User: The target is a DUF2493 domain-containing protein from Archaea.

Target sequence: MTEHTGQQTVESFGSQDLNKDGAIINLAIVGSSRFYDFEIFEKIIEEWVDKFGYPDLIIVGGASGVDYMAERWSDANIIPIAVFSEEWSDSTRSLVDRGRAEAPNTLTEKILKGATHILAIPSETSKWTRVIINEANKRKIPIEKHEV

Starting binder: QFPSVSASKDGNKINIDITAPIPKKFSQEELKELAKKFRDSILESLGIPPEDIDIDITLNAIPEESDDPEYLKLLEEALKRRAKHQIERLKKQ

Predicted starting complex, target first:
Amino acid sequence: MTEHTGQQTVESFGSQDLNKDGAIINLAIVGSSRFYDFEIFEKIIEEWVDKFGYPDLIIVGGASGVDYMAERWSDANIIPIAVFSEEWSDSTRSLVDRGRAEAPNTLTEKILKGATHILAIPSETSKWTRVIINEANKRKIPIEKHEV
Amino acid sequence: QFPSVSASKDGNKINIDITAPIPKKFSQEELKELAKKFRDSILESLGIPPEDIDIDITLNAIPEESDDPEYLKLLEEALKRRAKHQIERLKKQ
């Protein structure tokens, strides 16, 4: 039995239509690693759901804060979640190139490749989340932003 | 397996089809009773008099070997949230 990576989870569940409405929603959630107010997080994601519907798959980077709350929310709603936790190291919270591992850029590409939609919850000091926002706009991936 | 909840509206009738892992021990009669109780719970939660809306729920059980009551409770709540969302969405159409 092999460990389920984020990529394996996207491959297994990224084409499911759990609402049976002909739309596949693979929602990437990115945001501040220092934001832990679950009540506010719940309001943000429930407003997203009211607008777009329940996701078929949630995709996160496996960081603290917003990523953790997204994992908690997905568990409570029994939605599959792809976690790319193996791509993080402490030295890569800034965009630090470690040779073959431009880990924030590698993580960025994996998340964006799997996502149909993005919910971004940046704070004033967020850097990587804003890289994701810019890349999503370039790729014309639907994105909703909620500053915290 | 992950549960699915689809809904469609036909005039004043809302059809909700649920597919979810349900313990094998439930008979077809028990599944029909579960669907009826689920319908009643949703209507109560929405505050809609039963005479004001026609909701039909079909439960398609995927046989599940496990009989974990904690999971069944979580499943019921998740399905209820999704069903309520689908009903609210269709009522706005």

All structures and outcomes here come from prediction, with nothing measured at the bench.

What happens with the binder replacements P23D and H85R?

Model: The candidate comes out far behind in the prediction. R85 forms salt bridges with target E46 and D50, but gives up histidine's hydrogen bond to the target V49 backbone. Position 23 has no steady target contact either way, though replacing proline could affect the fold. The starting design remains the incumbent.

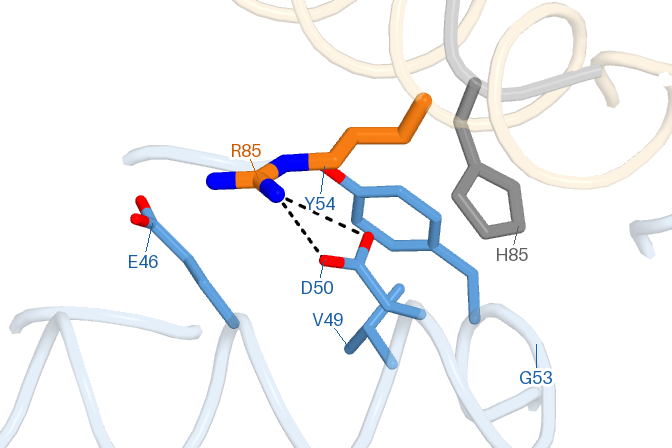
H85R near target E46, D50 and Y54, with the old side chain gray, the new orange and target residues blue. Throughout, dashed lines are the polar contacts of just the one model drawn; only those that persist from model to model count as bonds in the text.

User: And P3E with S4F?

Model: That is a predicted loss. F4 reaches target F13 and P80 as well as L18, but E3 only grazes target I78, where proline rested. The pose shifts, taking binder F2 off target I78, I79 and P80.

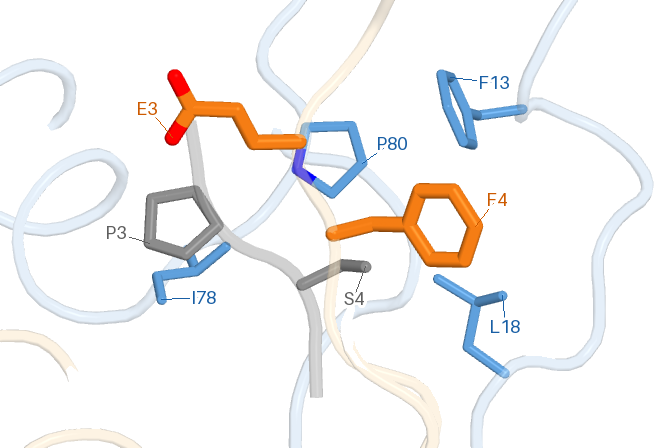
S4F and P3E near target F13, L18, I78 and P80, with the old binder superimposed on the new pose.

User: What about F2Y and R81K?

Model: The modelled interaction gets stronger, making this the incumbent. In the binder's N-terminal loop, Y2 keeps phenylalanine's contacts with target F13, I78, I79 and P80 and adds L18. On the second helix, K81 still hydrogen-bonds to target N77, but loses arginine's bond to the target A76 backbone. Fuller coverage of the hydrophobic patch may explain the gain, though neither replacement is tested alone.

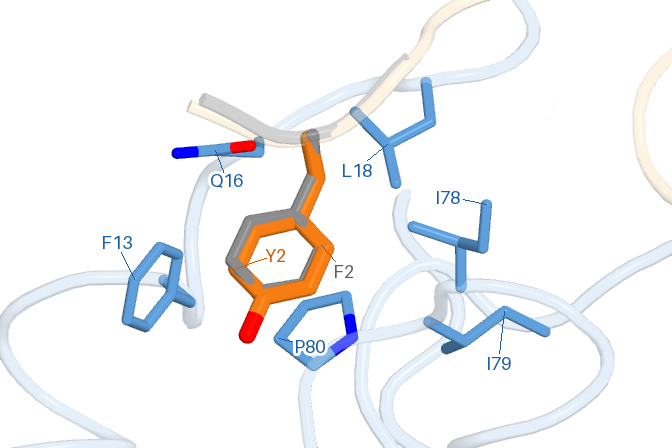
F2Y among target F13, L18, I78, I79 and P80.

User: How do S6G and Q86R fare?

Model: They bring a predicted gain, and both join the incumbent. R86 hydrogen-bonds to the backbone of target N19, which glutamine only brushed. On the first strand, G6 largely gives up serine's contact with target K20, while binder S4 meets that lysine and binder D17 forms a salt bridge with it. Glycine may be making room. Binder R89 also gains a bond to the target D50 backbone.

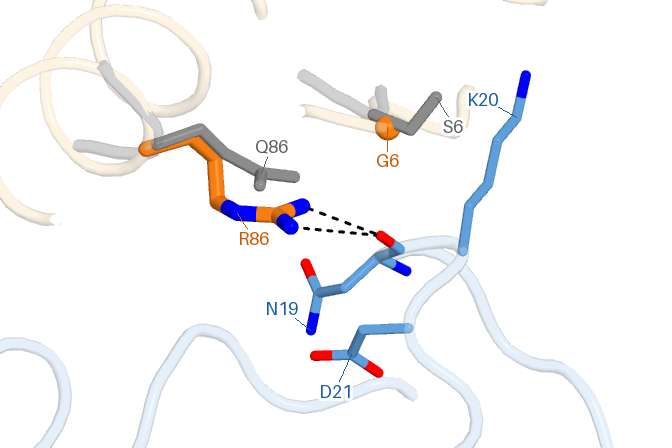
S6G and Q86R beside target N19, K20 and D21.

User: What do Y2F and I18V do?

Model: Binding becomes much less likely, by the model. F2 loses target L18, and V18, on the second strand, loses isoleucine's faint contact with target K20. The backbone hydrogen bond between binder V5 and target L18 also disappears, suggesting that these small trims loosen the strand's attachment.

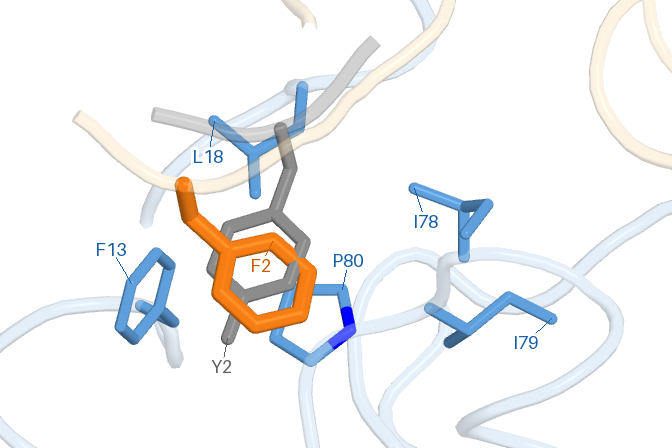
Y2F near target F13, L18, I78, I79 and P80.

User: And F38M with A78V?

Model: This candidate comes out ahead in the prediction and becomes the incumbent. Binder V78 lies against target N77 and I78 as alanine did, perhaps filling the space better. Position 38, on the first helix, has no steady target contact before or after. Binder K81 gains a salt bridge with target E46, but which replacement helps is unresolved.

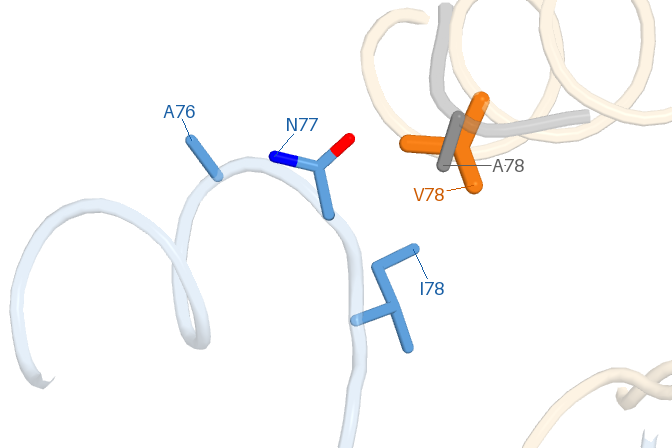
A78V beside target A76, N77 and I78.

User: What about Y2L and G6Y?

Model: The predicted loss is large. L2 keeps target F13, L18 and P80 but misses I78 and I79. Y6 leans on target K20, while binder S4 and D17 lose their hold on it, consistent with crowding at position 6.

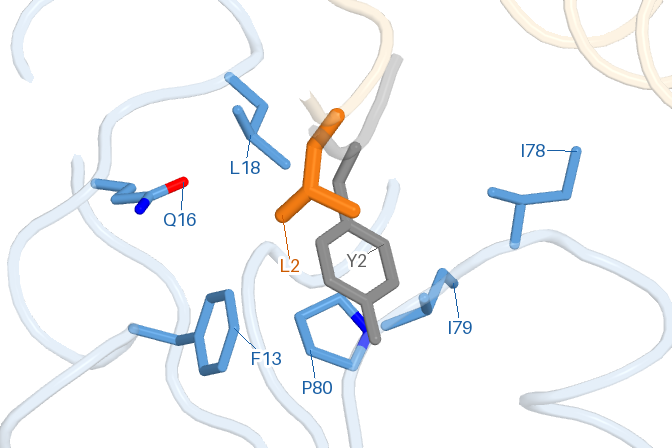
Y2L near target F13, L18, I78, I79 and P80.

User: How about Y2W and V78Y?

Model: The pair falls far behind in the prediction, and the model cannot place the binder reliably. Both positions previously sat against target I78. Larger rings might overfill that area, but there are no dependable new contacts to check.

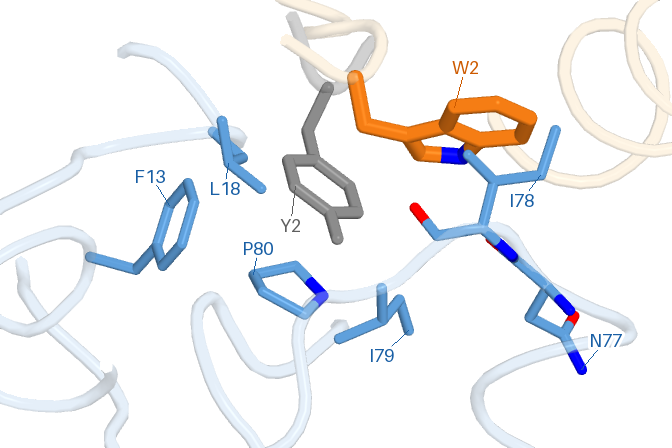
Y2W near target F13, L18 and I78, with the variant superimposed on the earlier pose.

User: And V5Y with R82K?

Model: The modelled interaction gets much weaker, with no trustworthy arrangement. In the incumbent, V5 pairs its backbone with target L18, while R82 hydrogen-bonds to target N19 and lies against Y54. A bulky ring could disturb the pairing, or lysine could lack arginine's reach.

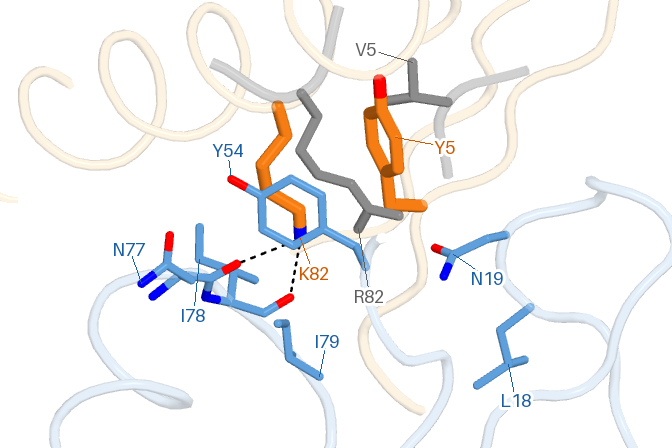
R82K and V5Y near target L18, N19 and Y54.

User: What comes of P3A and G6T?

Model: A large predicted loss, with the binder's placement uncertain. P3 previously rested on target I78, and G6 skimmed target N19 and K20. Alanine may relax the loop too much, or threonine may crowd the lysine.

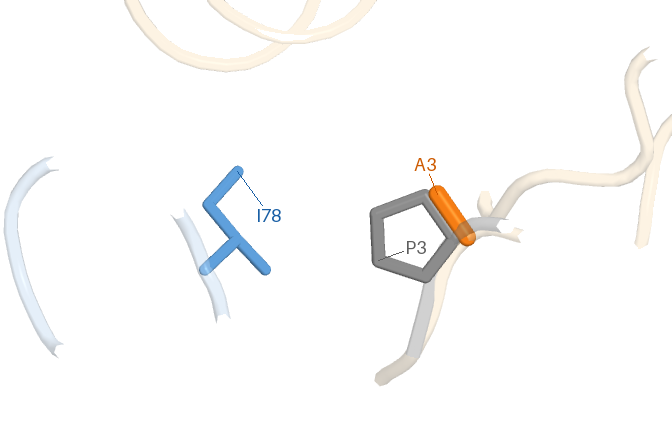
P3A near target I78, with the variant superimposed on the earlier pose.

User: And Y2V with R82L?

Model: By the model, this candidate is far less likely to bind, and it finds no reliable position. Valine probably cannot span tyrosine's hydrophobic patch, and leucine's side chain cannot make arginine's hydrogen bond to target N19.

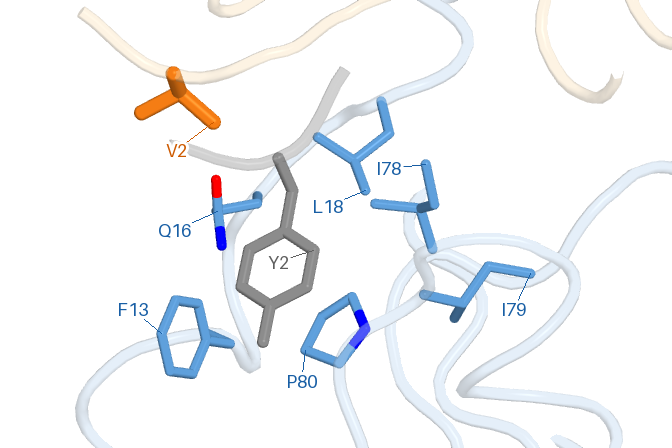
Y2V near target F13, L18 and I78, with the variant superimposed on the earlier pose.

User: What if Y2F is paired with R82Q?

Model: It comes out well behind in the prediction, a large drop. F2 again misses target L18. Q82 stays against target Y54 but trades the N19 bond for one to the target N77 backbone. Binder V5 loses its backbone pairing, as in the earlier Y2F candidate, hinting that tyrosine helps seat the strand.

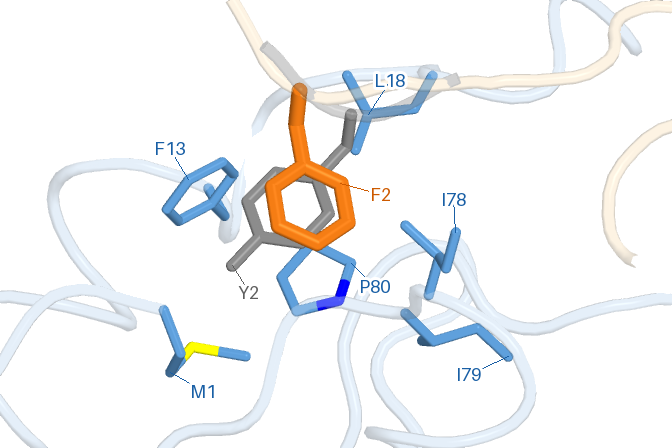
Y2F beside target F13, L18, I78, I79 and P80.

User: How do Y2Q and G6S do?

Model: The modelled interaction weakens. Like leucine, Q2 keeps target F13, L18 and P80 but loses I78 and I79. S6 contacts target K20 again, and binder D17 loses its bonds there, so even a small side chain may get in the way.

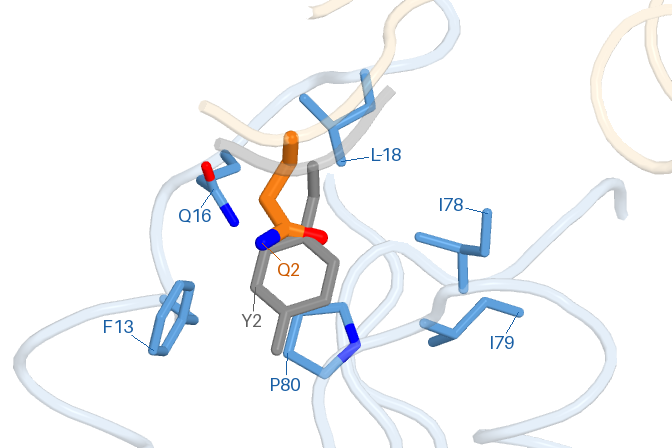
Y2Q near target F13, L18, I78, I79 and P80.

User: And Y2S with H85R?

Model: They give a predicted loss. Of tyrosine's target contacts, S2 retains only L18 and P80. R85 bridges to target E46 and D50 and hydrogen-bonds to Y54, but again forfeits the V49 backbone bond. The contacts do not explain why this loss is smaller than those with Y2F.

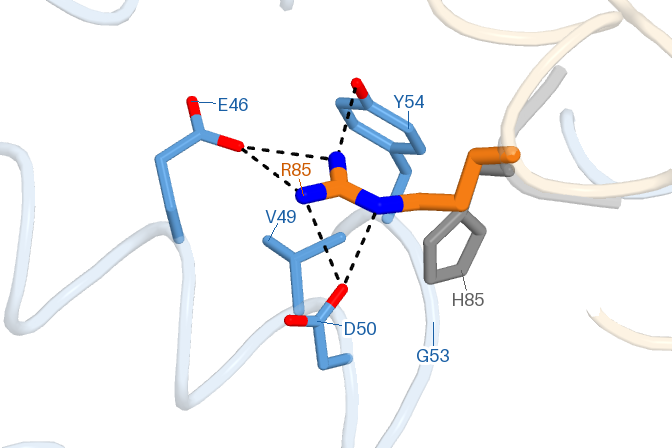
H85R among target E46, V49, D50 and Y54.

User: What about I18V and K81N?

Model: The predicted interaction is much weaker. Shorter, uncharged N81 loses lysine's bonds to target E46 and N77 and only brushes target Y54. V18 again drops its faint contact with target K20, and binder V5's backbone pairing goes too, so isoleucine may support the strands from within.

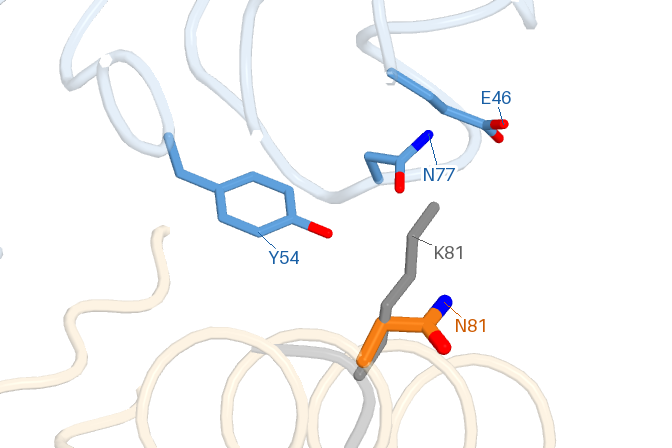
K81N near target E46, Y54 and N77.

User: And Y71L with K81A?

Model: The candidate trails far behind in the prediction, with no dependable binding position. Y71 only grazed target I78, whereas K81 bonded to target E46 and N77. Losing lysine seems the likelier cause, though tyrosine could matter to the fold.

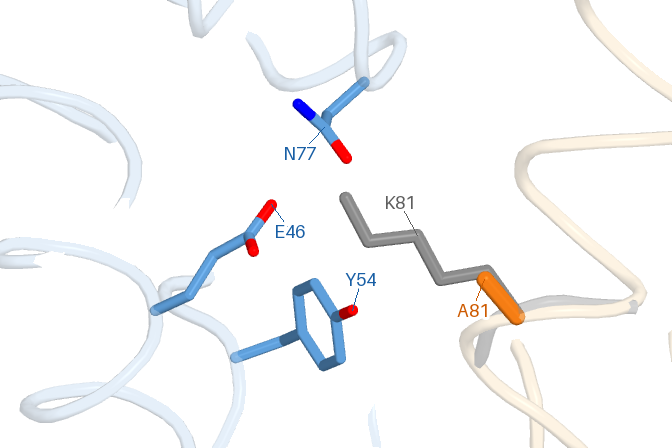
K81A near target E46, Y54 and N77, with the variant superimposed on the earlier pose.

User: What do D17K and L75R do?

Model: They make binding less likely, by the model. K17 loses aspartate's salt bridge and backbone hydrogen bond with target K20, plausibly through charge repulsion, and binder T19 lets go of that lysine too. R75 touches target I78 as leucine did, but binder L74 no longer does. The incumbent stands.

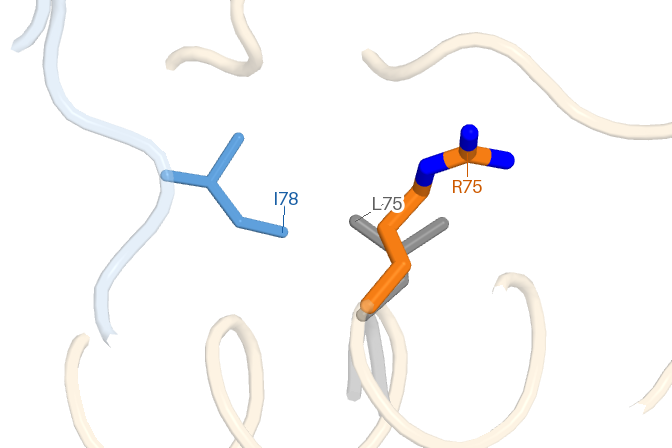
L75R beside target I78.

User: Which design is best overall, and what does this target want?

Model: The incumbent, carrying F2Y, S6G, F38M, A78V, R81K and Q86R, comes out far ahead of the start in the prediction, with a confidently modelled interface.

Its sequence: QYPSVGASKDGNKINIDITAPIPKKFSQEELKELAKKMRDSILESLGIPPEDIDIDITLNAIPEESDDPEYLKLLEEVLKKRAKHRIERLKKQ

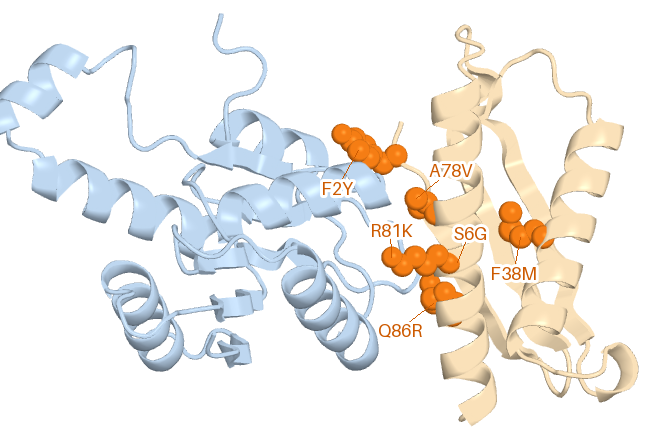
The final complex, with the target pale blue, the binder pale orange and side chains that differ from the start as orange spheres.

Because replacements come in pairs, individual preferences are inferences. The predictions favor tyrosine at binder position 2, spanning target F13, L18, I78, I79 and P80, with binder P3, L74, L75 and V78 forming a nonpolar surround for target I78. Along the strands, they favor V5 paired with the target L18 backbone, I18 retained, and glycine at 6, apparently leaving target K20 free to meet binder S4, D17 and T19.

On the second helix, they favor polar side chains with the right reach: K81 for target E46 and N77, R82 for N19 and Y54, H85 for the V49 backbone, and R86 and R89 for the N19 and D50 backbones.

They disfavor smaller or bulkier residues at 2, a side chain at 6, positive charge at 17, and shortening 81 or 82. Arginine at 85 is also best avoided: it adds salt bridges, yet both candidates carrying it are predicted to bind less well.